The starting design was a 118-residue nanobody directed at a C-type lysozyme inhibitor domain-containing protein from a Flavobacteriales bacterium. Residues are numbered sequentially along each chain, not by an antibody scheme. All structures and changes in binding described here were computed, and none was checked by experiment.

Target sequence: MNRLHALGLAVAIACTWGCKKEEKPLLSANLHAQCRGCVVSYAAGVAQSRQDTVFEVVDPGTGDTLPGTGSWTVHLKDGDNLFFRACRLYGDSALHGDILIQVDGEVRPLQASADTSLDCTEINRTVQGS

Starting nanobody: EVQLVESGGGLVQAGGSLRLSCAASGSISSFFLQRWYRQAPGKQRELVASITSSGITYYVDSVKGRFTISRDNAENTLYLQMNSLKPEDTAVYYCWDIGSDASGDPYWGQGTQVTVSS

Co-folded model of the target and the binder:
């Protein structure tokens, strides 16, 4: 009977999983917004929110307006909550199209949108490493 | 819980001015986005003006140049200065607030009546 072999295998397996679960690394999450004028608020875990604005852009060739984009990076652990909200700057939602927000990077992707019937969209959930 | 209370509405002749106030109370997250809406009889509620925490403002075309949205951050109070009022500005005016932190739905005030006589 090799009690040392069975004990050694069990300890090695448990230590590998337990060690990684107990010391979760910070993950880099990339937050993206696309809209024709919106304000964003985002927070990772219990951190205080940060805010920014995404303006529409003008196509220099045609003079037409296009959706603008914004991007931000936050750091959080697997299982931390991510809050990411975008709200219309303008009231004429039919003229300004959809809001799209996305999360990618070292986390499983997330997305949300507001069609022209909605003022805001948000992601408010725990993240998972990818 | 956040409570929003509008004041400063009333009856005014065309060409006159009014200043609306919206005082916010309760457990408020930091300022993110606030707006004024209005609803005229028989019409849908419409956006009038917005202000962001960075001081960026937006106005609908019908009020641009006549109305000014502003905040007093120390008093946590939103304002709408309405100049050169027209009969078509007659409506109930509502303040609106959405917080910067998780789990906040937008809050609406109860509204204040503005009536512009010709």
């Amino acid at each position: 009977m090799n009690r040392l072999h069975a004990l050694g295998l069990a300890v090695a397996i448990a230590c590998t999983w337990g060690c990684k679960k107990e010391e979760k690394p910070l993950l880099s999450a990339n937050l993206h917004a696309q809209c024709r004028g919106c304000v964003v608020s985002y927070a990772a875990g219990v951190a205080q929110s940060r805010q920014d604005t995404v303006f529409e852009v003008v196509d220099p060739g045609t003079g037409d307006t296009l959706p603008g984009t914004g991007s931000w990076t936050v750091h959080l652990k697997d299982g931390d909550n991510l809050f990411f909200r975008a709200c219309r700057l303008y009231g004429d939602s039919a003229l300004h199209g959809d809001i799209l927000i996305q999360v990618d990077g070292e986390v499983r992707p997330l997305q949300a949108s507001a069609d022209t019937s909605l003022d805001c969209t948000e992601i408010n959930r725990t993240v998972q490493g990818s | 819980e956040v409570q929003l209370v509008e004041s400063g509405g009333g009856l005014v002749q065309a060409g006159g001015s009014l200043r609306l106030s919206c005082a916010a109370s309760g457990s408020i997250s930091s300022f993110f986005l606030q707006r004024w809406y209005r609803q005229a009889p028989g019409k849908q509620r419409e956006l009038v003006a917005s202000i962001t925490s960075s001081g960026i403002t937006y106005y609908v075309d019908s009020v641009k140049g006549r109305f000014t949205i502003s905040r007093d951050n120390a008093e946590n109070t939103l304002y709408l200065q309405m100049n050169s009022l027209k009969p078509e500005d007659t409506a109930v005016y509502y303040c609106w607030d959405i917080g910067s932190d998780a789990s906040g739905d937008p809050y609406w005030g109860q509204g204040t009546q503005v009536t512009v006589s010709s």

The nanobody sat across several target strands and the loops beside them. In CDR1, F32 lay against the target's V39, V40, S41 and Q51, while R35 formed a salt bridge with target D119. CDR2 placed I56 against the target's T53, F55 and L89, and Y58 against its Y90. CDR3 rested I98 on the target's R85 and C87 and made backbone hydrogen bonds to its S41, S49 and R85. Each candidate was built on the baseline, the best design up to that point.

## Candidate 1: positions 30, 32 and 54

The mutations were S30->A, F32->L and S54->A. F32 had covered the target patch around V39 and S41, whereas the serines had only grazed the target's Q51 and T53, respectively. This binder was predicted to be a far stronger hit than the starting design, and it became the baseline.

L32 kept the target's V39, S41 and Q51, left V40 and reached R85; neither alanine made a lasting contact. Binder I98 gained target C120 and the D101 backbone bonded to target R85, although binder S53 lost a hydrogen bond to target Q51. The smaller leucine may have let CDR3 settle closer, but the mutations were not tested singly.

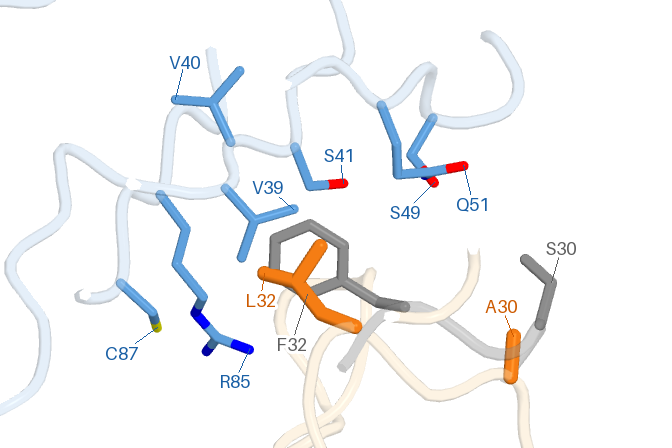
F32->L and S30->A near target V39, S41, Q51 and R85, with old side chains in gray, new ones in orange and target residues in blue. Only one of the repeated predictions is pictured each time, with dashes for its possible hydrogen bonds; the text goes by what most predictions agree on, which may be fewer bonds.

## Candidate 2: position 32

L32->G removed the side chain lying against the target's V39, S41, Q51 and R85. When it was introduced, the modelled complex was much weaker, and the baseline stood. No reliable binding arrangement emerged. Glycine probably left a hollow in the interface and loosened CDR1.

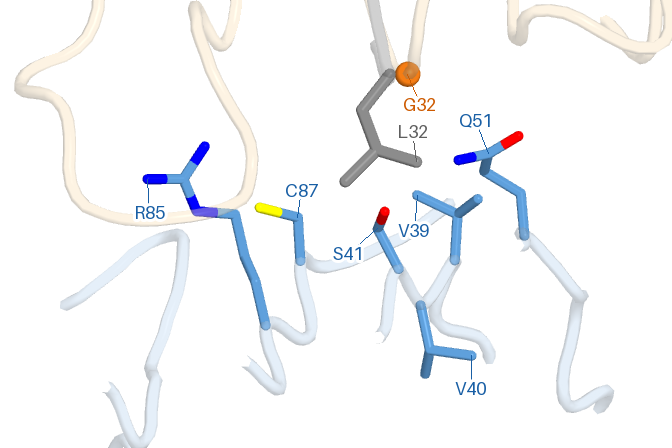
L32->G overlaid on the baseline pose, near target V39, S41, Q51 and R85.

## Candidate 3: positions 35, 98 and 102

R35->I, I98->L and A102->V were combined. R35 had bonded to the target's D119 and R88 backbone, I98 had met its R85, C87 and C120, and A102 its F83. The variant was predicted to be a far worse binder than the baseline and was dropped. It could not be placed with confidence. Isoleucine cannot form arginine's salt bridge, but the other mutations may also have been responsible.

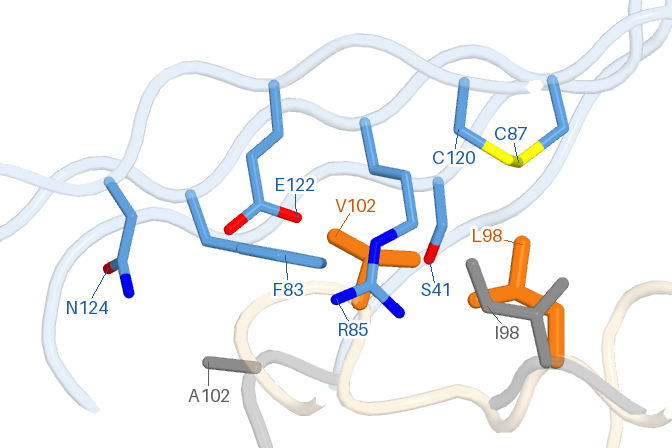
I98->L and A102->V overlaid on the baseline pose, near target F83, R85, C87 and C120.

## Candidate 4: positions 52, 56 and 102

This candidate carried T52->D, I56->Y and A102->P. T52 had brushed the target's V39 and L89, I56 had lain against its T53, F55 and L89, and A102 against its F83. Interaction with the target was predicted to be strongly disfavoured, so the baseline was kept. No dependable pose was found. A charge beside nonpolar residues, a bulky ring or a constrained CDR3 backbone could each have contributed.

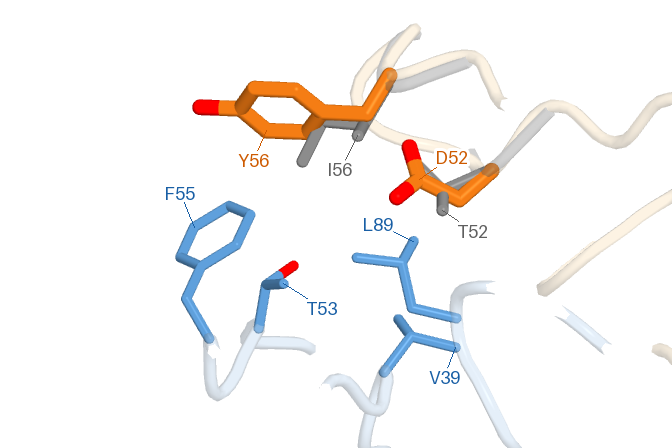
I56->Y and T52->D overlaid on the baseline pose, near target V39, T53, F55 and L89.

## Candidate 5: position 54

A54->S restored the original serine at a CDR2 position that had no persistent target contact. With it introduced, the predicted affinity rose, and this design became the baseline, retaining A30 and L32.

S54 made no lasting contact either, so the contacts did not explain the gain. A hydroxyl may simply suit this loop better. The result also suggested that the first candidate's improvement had come from its CDR1 mutations.

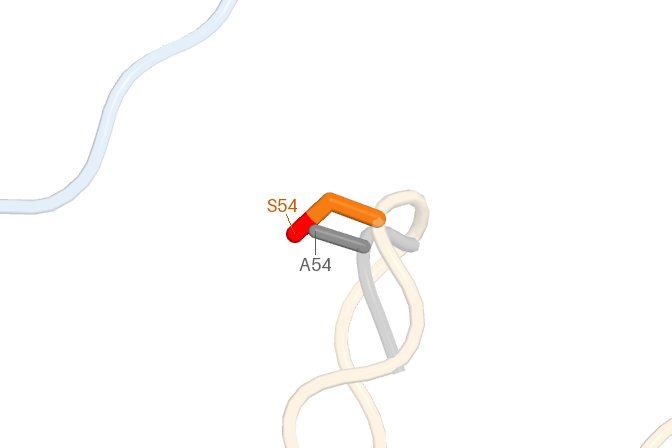
A54->S, with no target residue close enough to be drawn.

## Candidate 6: positions 56, 58 and 98

I56->V, Y58->T and I98->R altered residues that had contacted, respectively, the target's T53 and L89, its Y90, and its R85, C87 and C120. The variant was expected to bind much more weakly than the baseline and was set aside. Its placement was uncertain. The smaller CDR2 residues offered less surface, and R98 would have brought a like charge towards target R85, though neither effect was isolated.

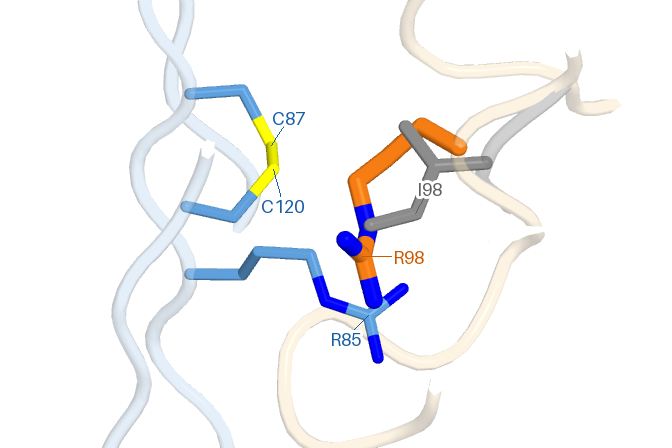
I98->R overlaid on the baseline pose, near target R85, C87 and C120.

## Candidate 7: positions 100 to 102

S100->N, D101->S and A102->G rewrote part of CDR3. The backbones of S100 and D101 had bonded to the target's S41 and R85, respectively; S100 had also touched its Q51, and A102 its F83. This binder was a far weaker predicted hit than the baseline, which remained in place. No trustworthy pose resulted. Backbone hydrogen bonds depend on loop shape, which these mutations together may have disturbed.

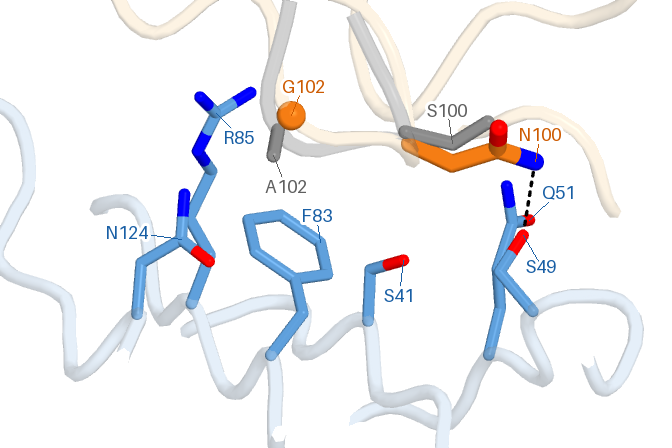
S100->N and A102->G near target S41, Q51, F83 and R85.

## Candidate 8: position 50

S50->F put an aromatic ring in place of a serine that had only skimmed target L89. On its introduction, the computed complex was weaker, and the mutation was not retained.

F50 lay against the target's L89 and Y90, and binder L33 also reached L89, but the backbone hydrogen bond from binder G104 to target R85 disappeared. The added bulk may have bought nonpolar contact at the expense of the CDR3 fit.

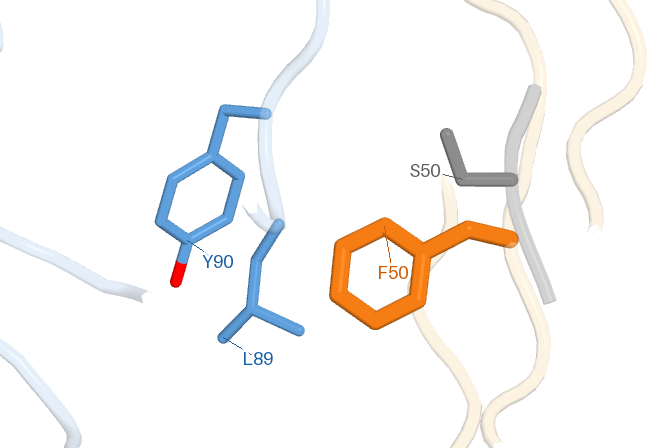
S50->F beside target L89 and Y90.

## Candidate 9: positions 52, 58 and 104

The mutations were T52->S, Y58->S and G104->V. T52 had rested on the target's V39 and Y58 on its Y90, while the G104 backbone had bonded to its R85. The variant was predicted to be about as good a binder as the baseline and did not replace it.

The pose, however, was different. S52 met the target's F83 and hydrogen-bonded to its E122, S58 bonded to its N81 and lay against its R125, and V104 just reached its Q48. The similar outcome therefore did not show that the original interface tolerated these mutations.

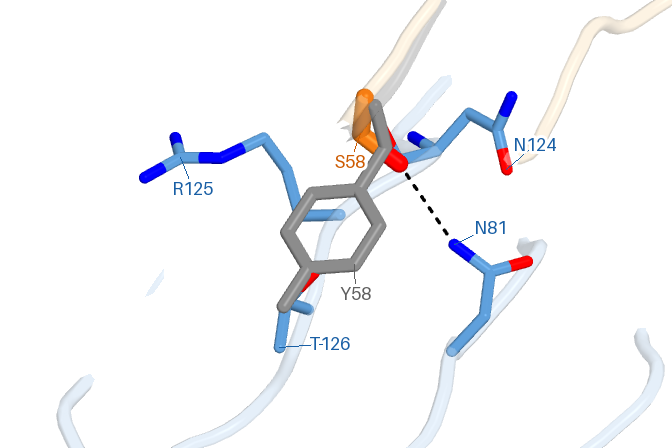
Y58->S near target N81, N124, R125 and T126, with the baseline binder overlaid on the new pose.

## Candidate 10: position 58

Y58->K exchanged the ring lying against target Y90 for a flexible, charged chain. Under this mutation, the modelled interaction was strongly disfavoured, and the baseline was unchanged. K58 still reached target Y90, but the pose shifted. In the baseline arrangement, a flat aromatic face probably supported that tyrosine better than lysine could.

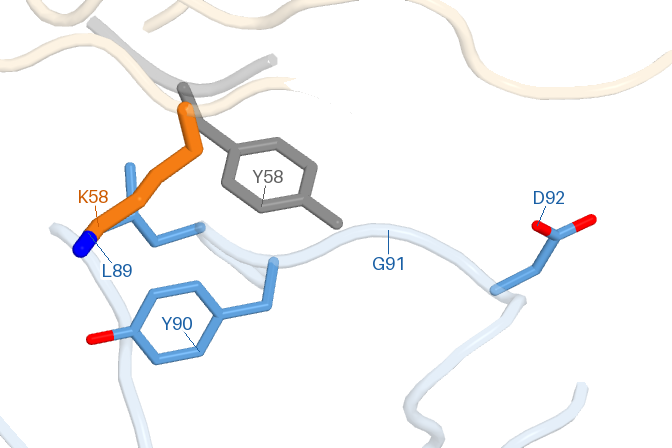
Y58->K near target L89, Y90, G91 and D92.

## Candidate 11: position 32

L32->H replaced the leucine contacting the target's V39, S41, Q51 and R85. The computed affinity fell sharply, and leucine was kept. The variant had no well-defined pose. Since phenylalanine had been accommodated in the starting design, histidine's polarity was a likelier problem than its ring. Together with the glycine result, this pointed to a need for nonpolar bulk.

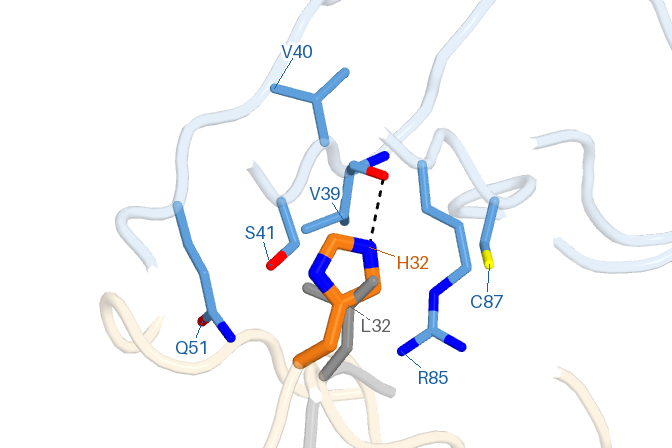
L32->H near target V39, S41, Q51 and R85.

## Candidate 12: positions 33, 50 and 58

L33->F, S50->P and Y58->H came together. L33 had lain against the target's V39, S50 had grazed its L89, and Y58 had met its Y90. The variant was expected to bind far more weakly than the baseline and was discarded. No convincing complex was obtained. Crowding at position 33, backbone strain from proline and a more polar ring at 58 were all possible causes.

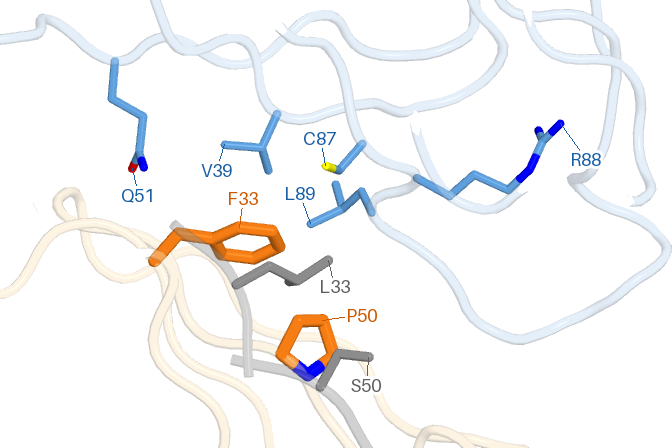
L33->F and S50->P near target V39, C87, R88 and L89.

## Candidate 13: position 105

D105->S removed a negative charge from a CDR3 residue with no consistent target contact. This binder was predicted to be a comparable hit to the baseline, so D105 stayed. S105 likewise did not engage the target, suggesting that the charge contributed little.

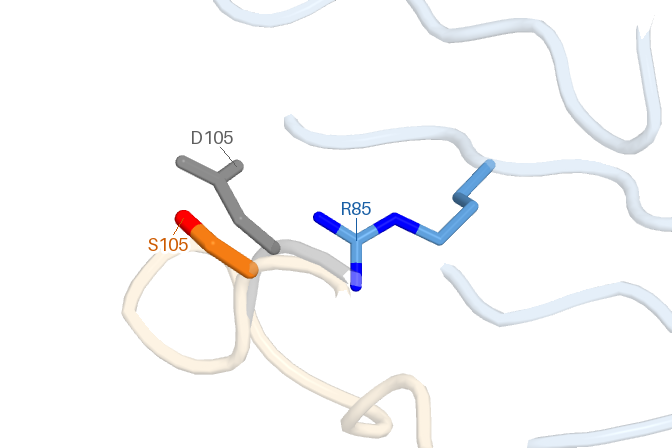
D105->S near target R85.

## Candidate 14: position 53

S53->K lengthened a side chain that had only lightly touched target Q51. With lysine present, the predicted complex was much weaker, and the mutation was rejected. K53 had the same marginal contact, so the contacts did not account for the loss. A long, charged residue may have suited this CDR2 position poorly.

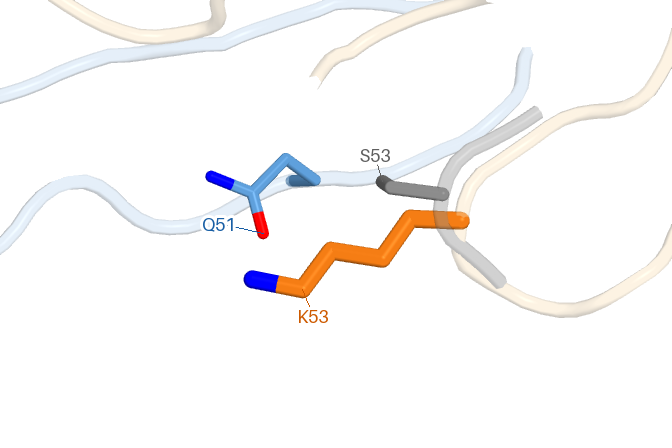
S53->K beside target Q51.

## Candidate 15: positions 58, 98 and 104

Y58->R, I98->P and G104->S were introduced together. Y58 had contacted the target's Y90, I98 its R85, C87 and C120, and the G104 backbone its R85. The variant was modelled as a far worse binder than the baseline and was not carried forward. Its position on the target was unresolved. Arginine at 58 recalled the lysine variant, but proline and the loss of glycine could also have reshaped CDR3.

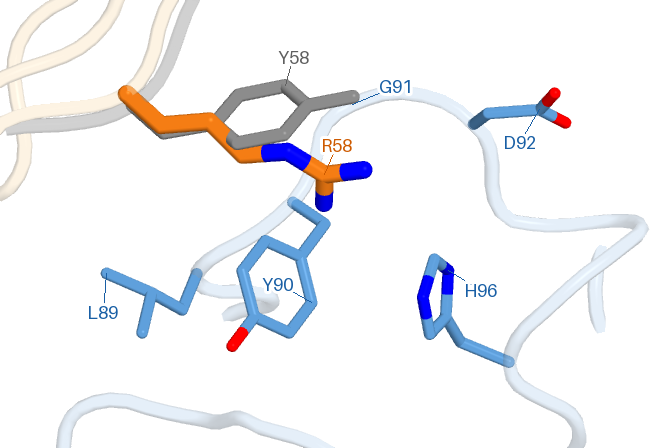
Y58->R near target Y90, G91, D92 and H96.

## Candidate 16: position 98

I98->L substituted an isomer for the residue nestled against the target's R85, C87 and C120. Interaction was predicted to be strongly disfavoured, and isoleucine was retained. No credible pose was found. Because size and hydrophobicity were preserved, isoleucine's branching next to the backbone probably mattered, for either the fit or the loop conformation. This mutation alone could have accounted for the loss in candidate 3.

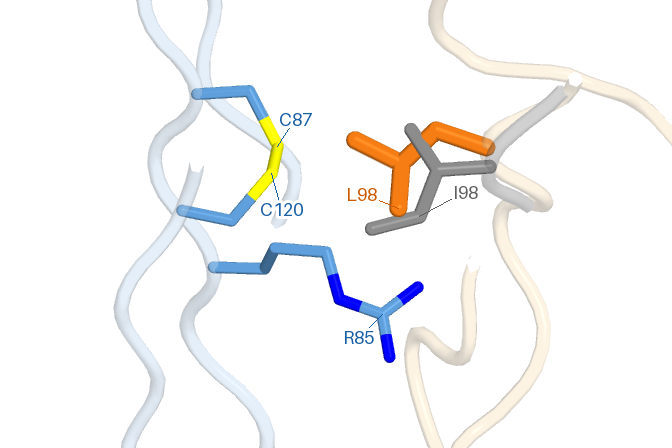
I98->L overlaid on the baseline pose, near target R85, C87 and C120.

## What the target wants from a binder

The best design overall was candidate 5, which differed from the start only by S30->A and F32->L. It was predicted to bind far better than the starting design, and its interface was modelled with moderate confidence.

Final nanobody: EVQLVESGGGLVQAGGSLRLSCAASGSISAFLLQRWYRQAPGKQRELVASITSSGITYYVDSVKGRFTISRDNAENTLYLQMNSLKPEDTAVYYCWDIGSDASGDPYWGQGTQVTVSS

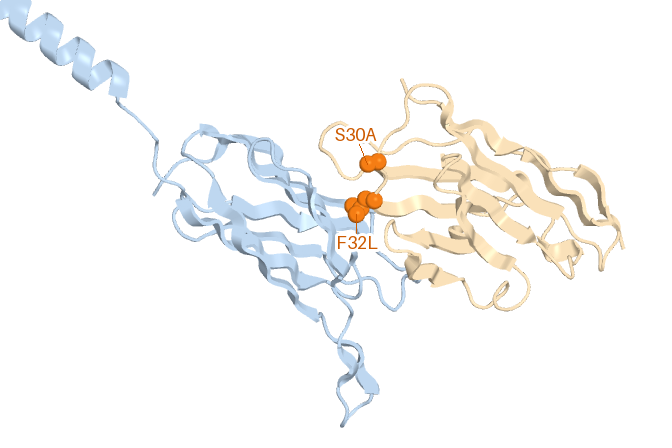
The final complex, with the target in pale blue, the binder in pale orange and the side chains that differ from the start as orange spheres.

The predictions favoured a medium-sized nonpolar side chain at binder position 32, against the target's V39, S41, Q51 and R85, and isoleucine at 98, against its R85, C87 and C120. In this pose they also favoured tyrosine at 58, facing target Y90, and small serines at 50, 53 and 54.

The remaining interface was never tested one residue at a time. Binder R35 paired with target D119, and binder L33 and T52 met target V39. Binder I56 lay against the target's T53 and L89, L47 against its G91, and A102 against its F83. The CDR3 backbone bonded to target R85 through G99, D101 and G104, and to target S41 through S100.

The predictions argued against glycine or histidine at binder position 32, phenylalanine at 50, lysine at 53 or 58, and even leucine at 98. They favoured preserving the shape of CDR3 and the close fit of the nonpolar side chains over adding bulk or positive charge.